Student: The target is the excreted virulence factor EspC (Type VII ESX diderm) from Kitasatospora.
Target sequence: MQDGYRVHPEALDRYAAQLEQASERVLQIMSSLGSIEIPSNAFGLLPDAHGLYTSYQEHHDADLQNCSDLSQLLMDTAEGLSGTAEGYRNIDFDVVRTMEVIPA
Starting binder: MRERLARILKRPIEIRLELLDIAEAAPPRFRKRGPDDDDEDDEKRLEQMASRIRRGIRKFEAILARLRG

This is the structural model for those sequences.
Amino acid sequence: MQDGYRVHPEALDRYAAQLEQASERVLQIMSSLGSIEIPSNAFGLLPDAHGLYTSYQEHHDADLQNCSDLSQLLMDTAEGLSGTAEGYRNIDFDVVRTMEVIPA
Amino acid sequence: MRERLARILKRPIEIRLELLDIAEAAPPRFRKRGPDDDDEDDEKRLEQMASRIRRGIRKFEAILARLRG
């Protein structure tokens, strides 16, 4: 029971949709990053070219993991908001129907 | 270094700047996971993700600067 405030399930749904769109955008970013490849000899003009390539790959892989983690966090939050909105709708409908069925 | 490699390295930087925007605009505002979930952990995760993304941008920019001379 929610005392002292009003909940607008439609606002929760709109925010959830925004988070889902952001999650899809992150997955597009992840796909774009994953398609970027450099040859292993790309840094051959620099000192420690092999070390630079290894460092690039480690940071690249870490950023792909960050995309996966962020996409999941955004989707989990969106699903939580949608579930909360649905819960409020279901409770309100059940209360209204029960009161309507009982006439004096 | 060659302009081709510089262009290739700028692409991950541009993409990561967009990712940083999304991470910074996505605060966890609602607590829906119950009392055993810690919203402070979610905020710390988002900050750690943003910090890692910034570090990656700086790393790639440093590599790009070395390629230019």
The structures and the binding effects discussed here are all computed, not measured, and only experiments could confirm them.

Step 1 is R to K at position 55, on the binder's second helix. R55 makes only light contact with the target's H59. What does the mutation do?

Tutor: Predicted affinity is essentially unchanged, so the baseline stays as it is. K55 touches H59 just as lightly. Both side chains are long and positively charged, and there is probably little contact here to win or lose.

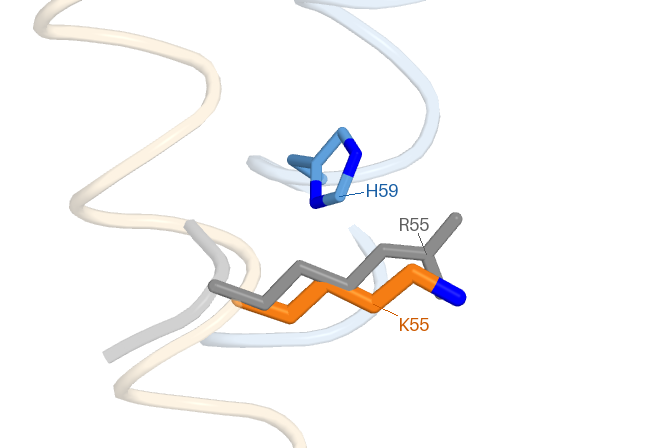
Close-up of R to K at position 55 beside the target's H59, with the old side chain in gray, the new one in orange and the target's residue in blue. In every panel, a dashed line is a polar contact in that particular model; the text follows the consensus of the predictions, so the two can differ.

Student: Step 2 is I to Q at position 15, on the first helix. I15 rests against the target's I29, S32 and L33. How does a polar side chain fare there?

Tutor: It scores level with the baseline in predicted affinity, and I15 is kept. Q15 still touches the target's I29 and L33, and it adds a hydrogen bond to S32. That bond may make up for the greasy surface lost with isoleucine.

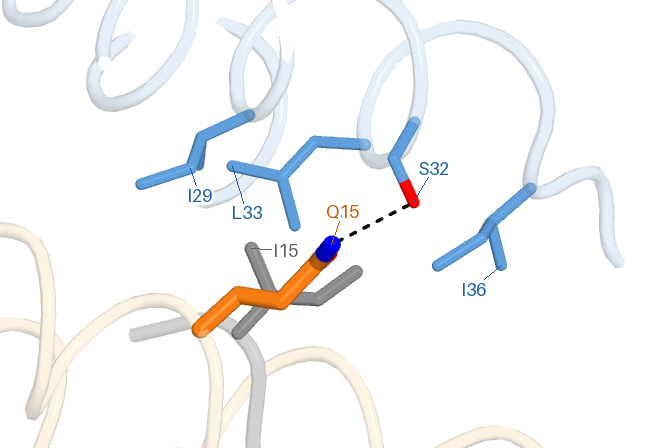
Close-up of I to Q at position 15, with the target's I29, S32, L33 and I36.

Student: Step 3 pairs K to I at position 32, late in helix 1, with R to I at position 66, near the end of helix 2. K32 has no lasting contact with the target. R66 hydrogen-bonds to the backbone of the target's P47 and touches L52. Where does the pair land?

Tutor: It is expected to bind about as well as the baseline, which doesn't change. I32 now meets the target's L12, while I66 keeps L52 but loses the hydrogen bond. A small gain and a small loss may cancel, though the pair can't show that for either position alone.

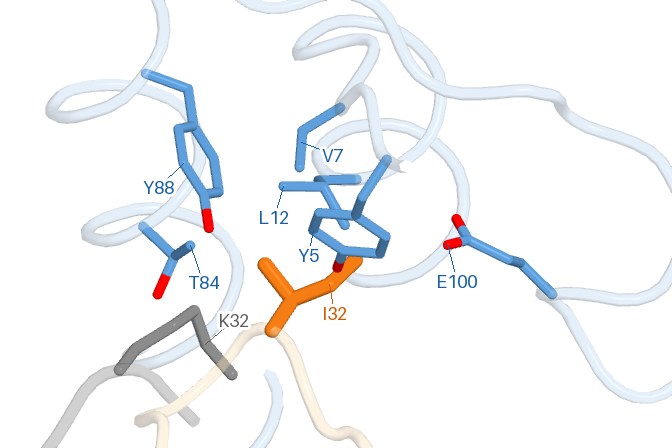
Close-up of K to I at position 32, with the target's L12, T84 and Y88 among the residues drawn.

Student: Step 4 changes two helix 1 residues to methionine: L to M at position 19 and I to M at position 22. L19 sits against the target's V26, I29 and C67, and I22 against R25, V26 and L70. Does methionine serve as well?

Tutor: The double mutant is expected to be a weaker binder, so L19 and I22 stay. Its modelled complex is too uncertain for new contacts to be read. Methionine is also hydrophobic but more flexible, which may suit this surface less well. The two mutations came together, so neither can be singled out.

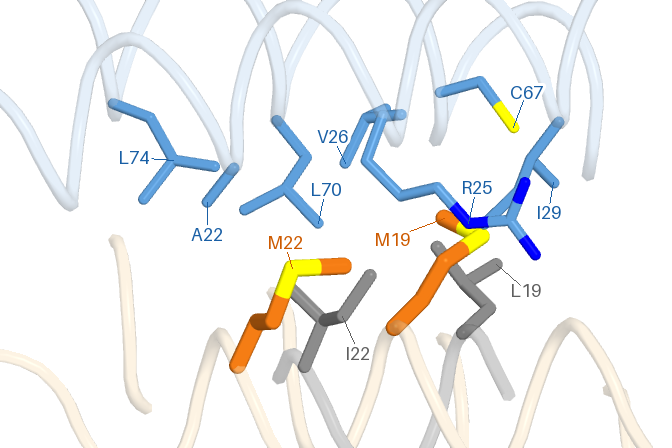
Close-up of L to M at position 19 and I to M at position 22, with the target's V26, I29, C67 and L70 among the residues drawn.

Student: Step 5 has three mutations on helix 1: I to V at position 8, L to I at position 19 and R to K at position 33. I8 lightly touches the target's I36 and I38, L19 has the contacts just described, and R33 has no lasting contact. What is the prediction?

Tutor: Predicted affinity is lower, and the baseline holds. Again the model gives no trustworthy placement for the new side chains. All three swaps keep the charge and the broad polarity, so side-chain shape may be what matters, but the trio doesn't reveal which position is responsible.

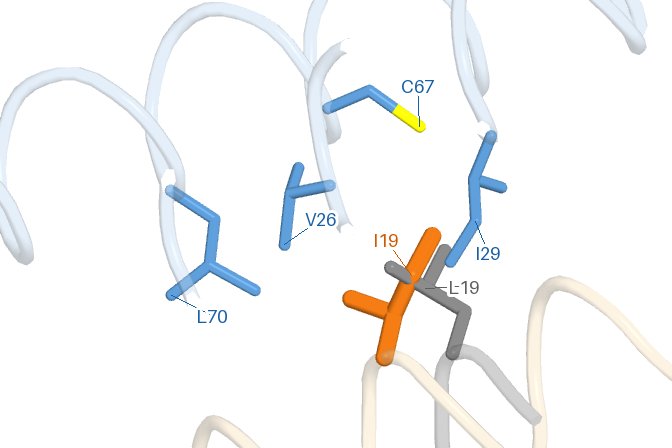
Close-up of L to I at position 19, with the target's V26, I29, C67 and L70.

Student: Step 6 is a single mutation, E to L at position 18 on helix 1. E18 forms a salt bridge with the target's R25 and also touches I29. What happens with leucine?

Tutor: The mutation is expected to reduce affinity, so E18 remains. The new contacts can't be read with confidence, but leucine has no charge and can't pair with R25. Losing that salt bridge is the likeliest reason, and here no second mutation clouds the comparison.

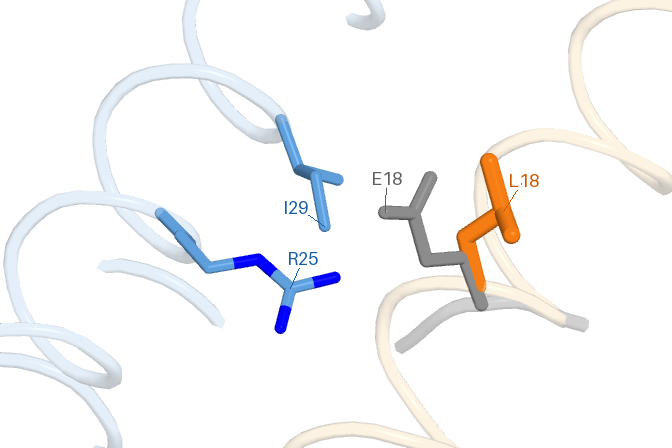
Close-up of E to L at position 18, with the target's R25 and I29.

Student: Step 7 combines I to W at position 22 with R to Y at position 66. I22 lies against the target's R25, V26 and L70. R66 holds the backbone of P47 by a hydrogen bond and touches L52. Do the aromatic rings help?

Tutor: This pair scores below the baseline in predicted affinity and isn't carried forward. No reliable contacts emerge for either ring. Tryptophan is much bulkier than isoleucine and may not fit at position 22, but the change at position 66 could also contribute.

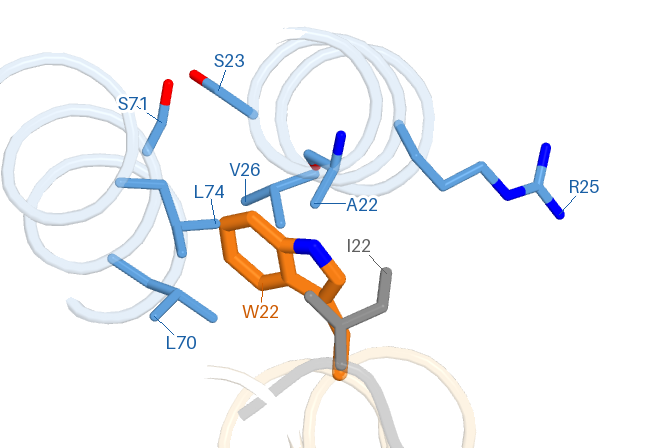
Close-up of I to W at position 22, with the target's R25, V26 and L70 among the residues drawn.

Student: Step 8 is P to E at position 12, on helix 1. P12 touches only the target's I36. What does a charged residue do here?

Tutor: Predicted affinity is higher, and E12 joins the baseline. E12 still touches the target's I36, and it also reaches Y56 and H60, with hydrogen bonds to both. Proline's side chain can't make such bonds, which probably explains the gain.

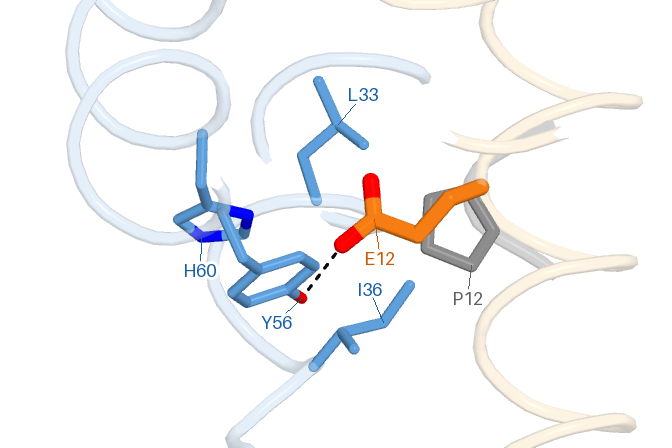
Close-up of P to E at position 12, with the target's L33, I36, Y56 and H60.

Student: Step 9 changes the start of helix 1: R to L at position 2 and L to I at position 5. R2 lightly touches the target's L45, while L5 sits against I38, A42 and F43. How does the pair compare?

Tutor: It is predicted to match the baseline, which keeps R2 and L5. L2 has light contact with the target's A42 and L45, and I5 touches the same three residues as L5 did. Leucine and isoleucine are similar in size and greasiness, so an even result is unsurprising.

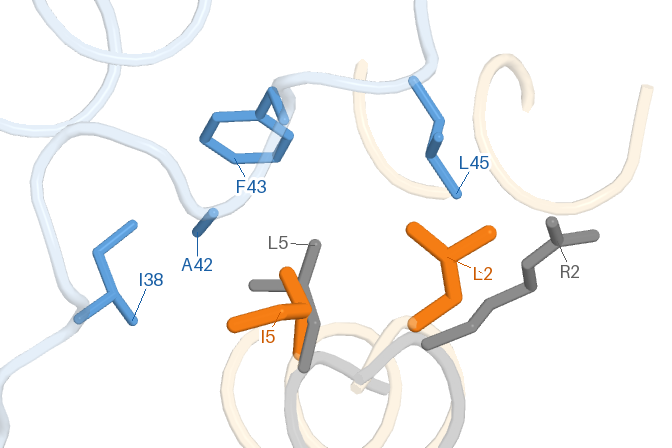
Close-up of L to I at position 5 and R to L at position 2, with the target's I38, A42, F43 and L45.

Student: Step 10 has three parts: M to S at position 1, in the loop before helix 1, then I to L at position 53 and L to V at position 67, both on helix 2. M1 has no lasting contact, I53 lightly touches the target's D63, and L67 meets the target's L46. What is the combined effect?

Tutor: The triple mutant is expected to be a stronger binder, and all three mutations enter the baseline. S1 still makes no lasting contact and L53 still only brushes D63, but V67 now sits against the target's F43. That hydrophobic contact may help. Other contacts shift too, so the gain belongs to the set.

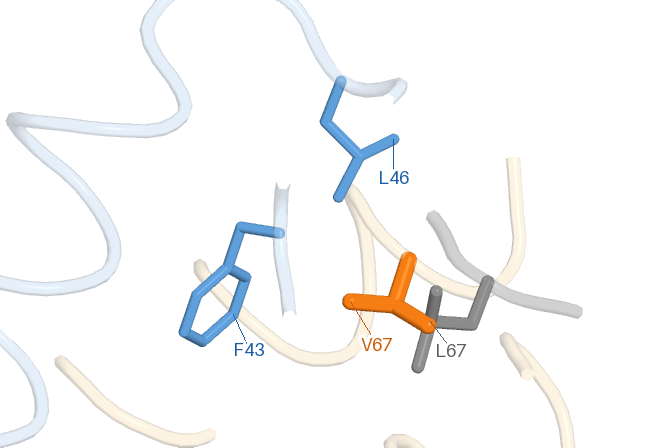
Close-up of L to V at position 67, with the target's F43 and L46.

Student: Step 11 is R to I at position 29, near the end of helix 1. R29 makes no lasting contact with the target. What does isoleucine find there?

Tutor: The mutation is expected to enhance affinity, so the binder's I29 becomes part of the baseline. It touches the target's Y15, Q18 and L19. The neighboring F30 shifts its contacts as well, giving up L12 for L19, L73 and L74. A greasy side chain probably suits this patch better than a charged one that found no partner.

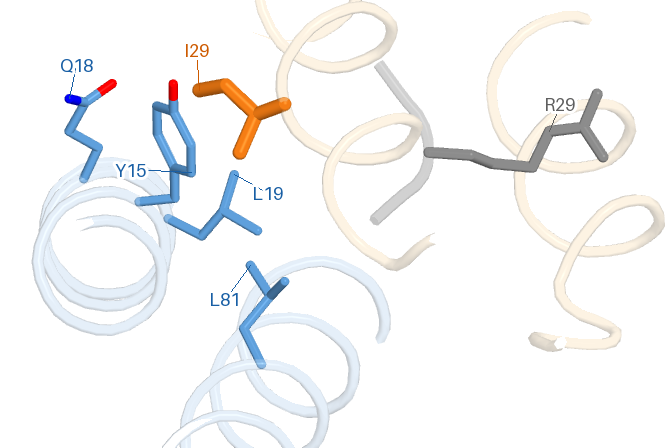
Close-up of R to I at position 29, with the target's Y15, Q18, L19 and L81.

Student: Step 12 is K to R at position 59, on helix 2. K59 rests against the target's H59. Does arginine change the picture?

Tutor: Not in the predicted affinity, which stays level, and K59 is retained. R59 keeps the contact with the target's H59 and adds a hydrogen bond to it. Since the positive charge is the same, the extra bond may simply be worth little here.

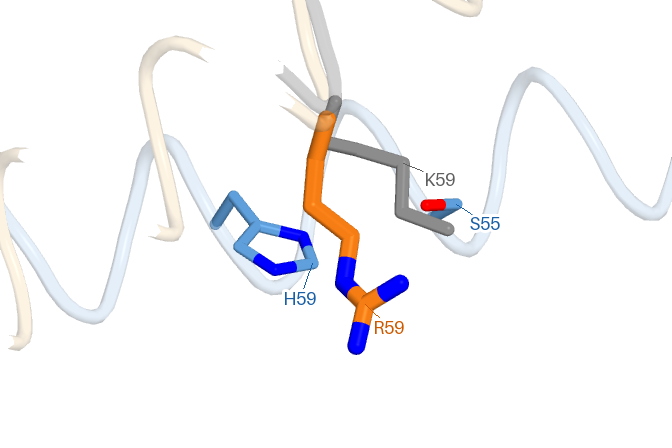
Close-up of K to R at position 59, with the target's S55 and H59.

Student: Step 13 changes three helix 2 residues: L to V at position 46, R to Q at position 66 and V to A at position 67. The binder's L46 touches the target's L73, R66 bonds to the backbone of P47 and touches L52, and V67 sits against F43. What follows?

Tutor: Predicted affinity is lower, and the baseline is unchanged. V46 has only light contact with the target's L70 and L73, Q66 with L46, P47 and L52, and A67 with L46. All three new side chains are smaller, so thinner contact is a reasonable explanation for the group, but not for any one member.

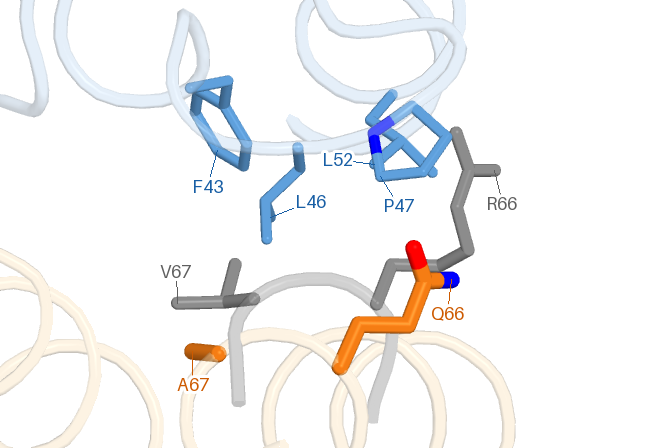
Close-up of R to Q at position 66 and V to A at position 67, with the target's F43, L46, P47 and L52.

Student: Step 14 is R to G at position 16, on helix 1. R16 forms a salt bridge with the target's D63. What happens when that side chain is removed?

Tutor: The glycine variant scores above the baseline in predicted affinity, so G16 is carried forward. G16 is left with only slight contact with D63. Elsewhere, I8 now touches the target's Y56 and R52 forms a salt bridge with D69, but E12 lies near D63, which is also negative. These mixed changes don't clearly explain the gain.

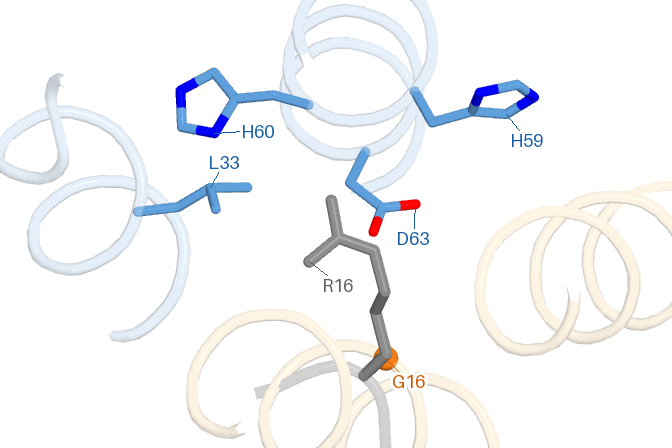
Close-up of R to G at position 16, with the target's L33, H59, H60 and D63.

Student: Step 15 joins A to V at position 23 and R to M at position 33, both on helix 1, with L to R at position 53 on helix 2. A23 touches the target's L70, R33 touches T77 and L81, and L53 touches N66. Where does this trio come out?

Tutor: It is expected to be a weaker binder, and none of the three is kept. Each new side chain touches the same target residues as the old one, so the direct contacts don't explain the drop. Nearby, R52 loses its hydrogen bond to N66 and its salt bridge with D69, but whether that matters can't be judged from this step.

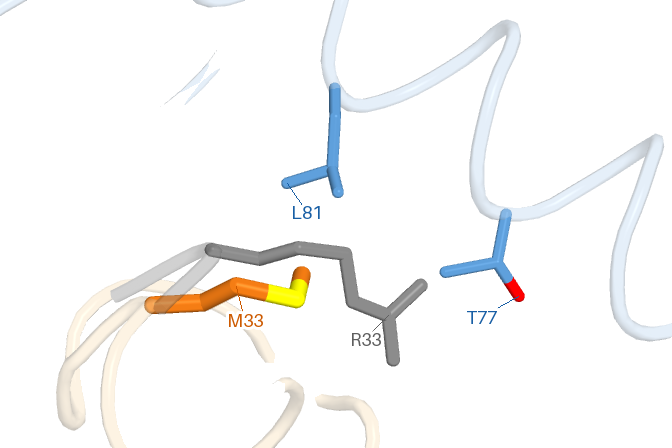
Close-up of R to M at position 33, with the target's T77 and L81.

Student: Step 16 pairs F to A at position 30, on helix 1, with D to Q at position 39, on helix 2. F30 sits against the target's L19, L73, L74 and T77, while D39 has no lasting contact. What does the model say?

Tutor: Predicted affinity is higher, and A30 and Q39 both join the baseline. A30 only grazes the target's T77 and L81, and Q39 still has no lasting contact. R33, however, now touches G80 and hydrogen-bonds to T84, which may offset the lost aromatic contact. The gain can't be divided between the two mutations.

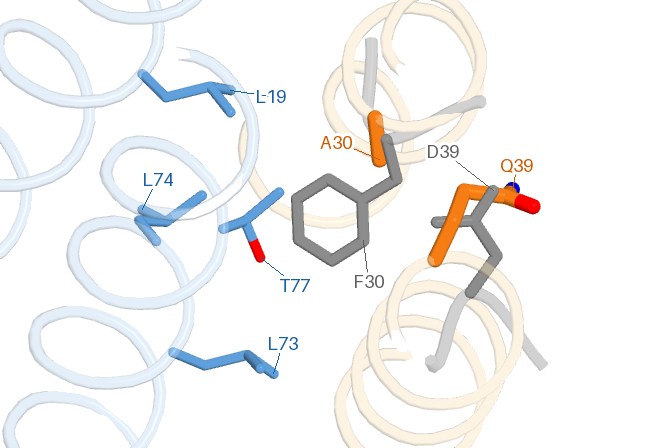
Close-up of F to A at position 30 and D to Q at position 39, with the target's L19, L73, L74 and T77.

Student: Step 17 is L to Y at position 46, on helix 2. L46 touches the target's L73. What does tyrosine add?

Tutor: It adds contacts, yet it scores even with the baseline in predicted affinity, and L46 stays. Y46 touches the target's L73 and L74 and hydrogen-bonds to T77 and to the backbone of L73. Tyrosine's mix of ring and hydroxyl seems to be accommodated at this site, but the added bonds bring no predicted benefit.

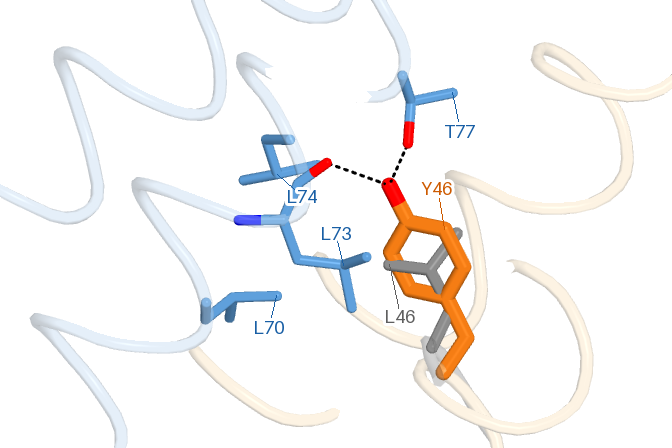
Close-up of L to Y at position 46, with the target's L70, L73, L74 and T77.

Student: Step 18 is R to L at position 52, on helix 2. R52 hydrogen-bonds to the target's N66 and forms a salt bridge with D69. How much rides on those links?

Tutor: Little, by this estimate: predicted affinity holds steady, and R52 stays in the baseline. L52 can't form the salt bridge and only lightly touches N66. These polar links may sit where they add little to the predicted affinity. That also makes their loss a doubtful explanation for step 15.

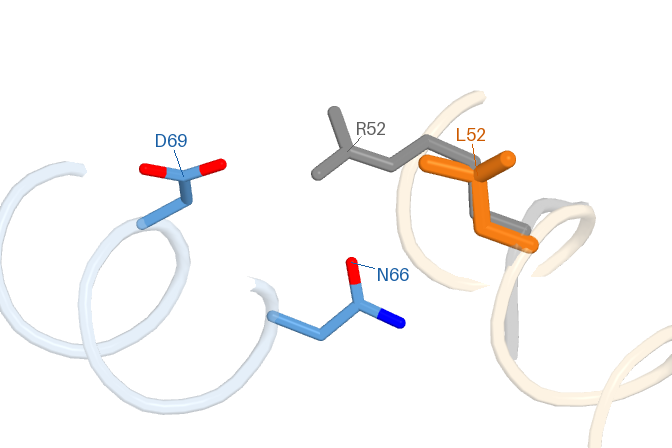
Close-up of R to L at position 52, with the target's N66 and D69.

Student: Which design is the overall best, then?

Tutor: It is the baseline set at step 16, predicted to bind far more strongly than the starting design. It carries S1, E12, G16, I29, A30, Q39, L53 and V67.
Final binder: SRERLARILKREIEIGLELLDIAEAAPPIARKRGPDDDQEDDEKRLEQMASRLRRGIRKFEAILARVRG

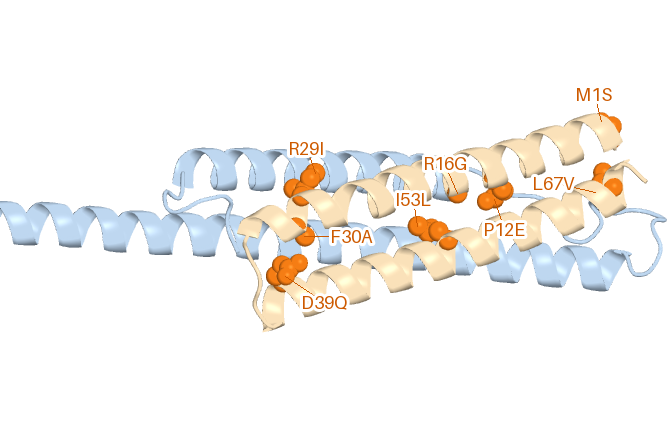
The whole final complex, with the target in pale blue, the binder in pale orange and the side chains that differ from the start as orange spheres.

Student: What does this target want from a binder?

Tutor: On helix 1, the predictions favor leucine at position 19 and isoleucine at position 22, facing the target's hydrophobic V26, I29 and C67. Every replacement tried there scored lower, though always alongside other mutations. At position 18 they favor a negative charge for the target's R25, and that lesson comes from a single mutation. Position 12 favors glutamate, which can hydrogen-bond to Y56 and H60, and position 29 favors a greasy side chain against Y15 and L19.

Student: And what about helix 2?

Tutor: Valine at position 67, against the target's F43, belongs to a favorable set, while alanine there belongs to an unfavorable one. Arginine at position 66 is a sensible choice for its bond to P47's backbone, but isoleucine was tolerated in one pair, so the need is unproven. Positions 46, 52, 55 and 59 each accepted a single substitution without predicted loss, as did position 15 on helix 1.

Student: What should a designer avoid?

Tutor: The predictions argue against removing the charge at position 18, and they advise caution about reshaping positions 19 and 22 or trimming several helix 2 contacts at once. Nor do more contacts always mean higher predicted affinity. Glycine at position 16 is favored despite a lost salt bridge, and alanine at position 30 belongs to a favored pair despite losing a broad aromatic contact. Those two results are the least explained, so they are the ones to carry to other designs with most caution.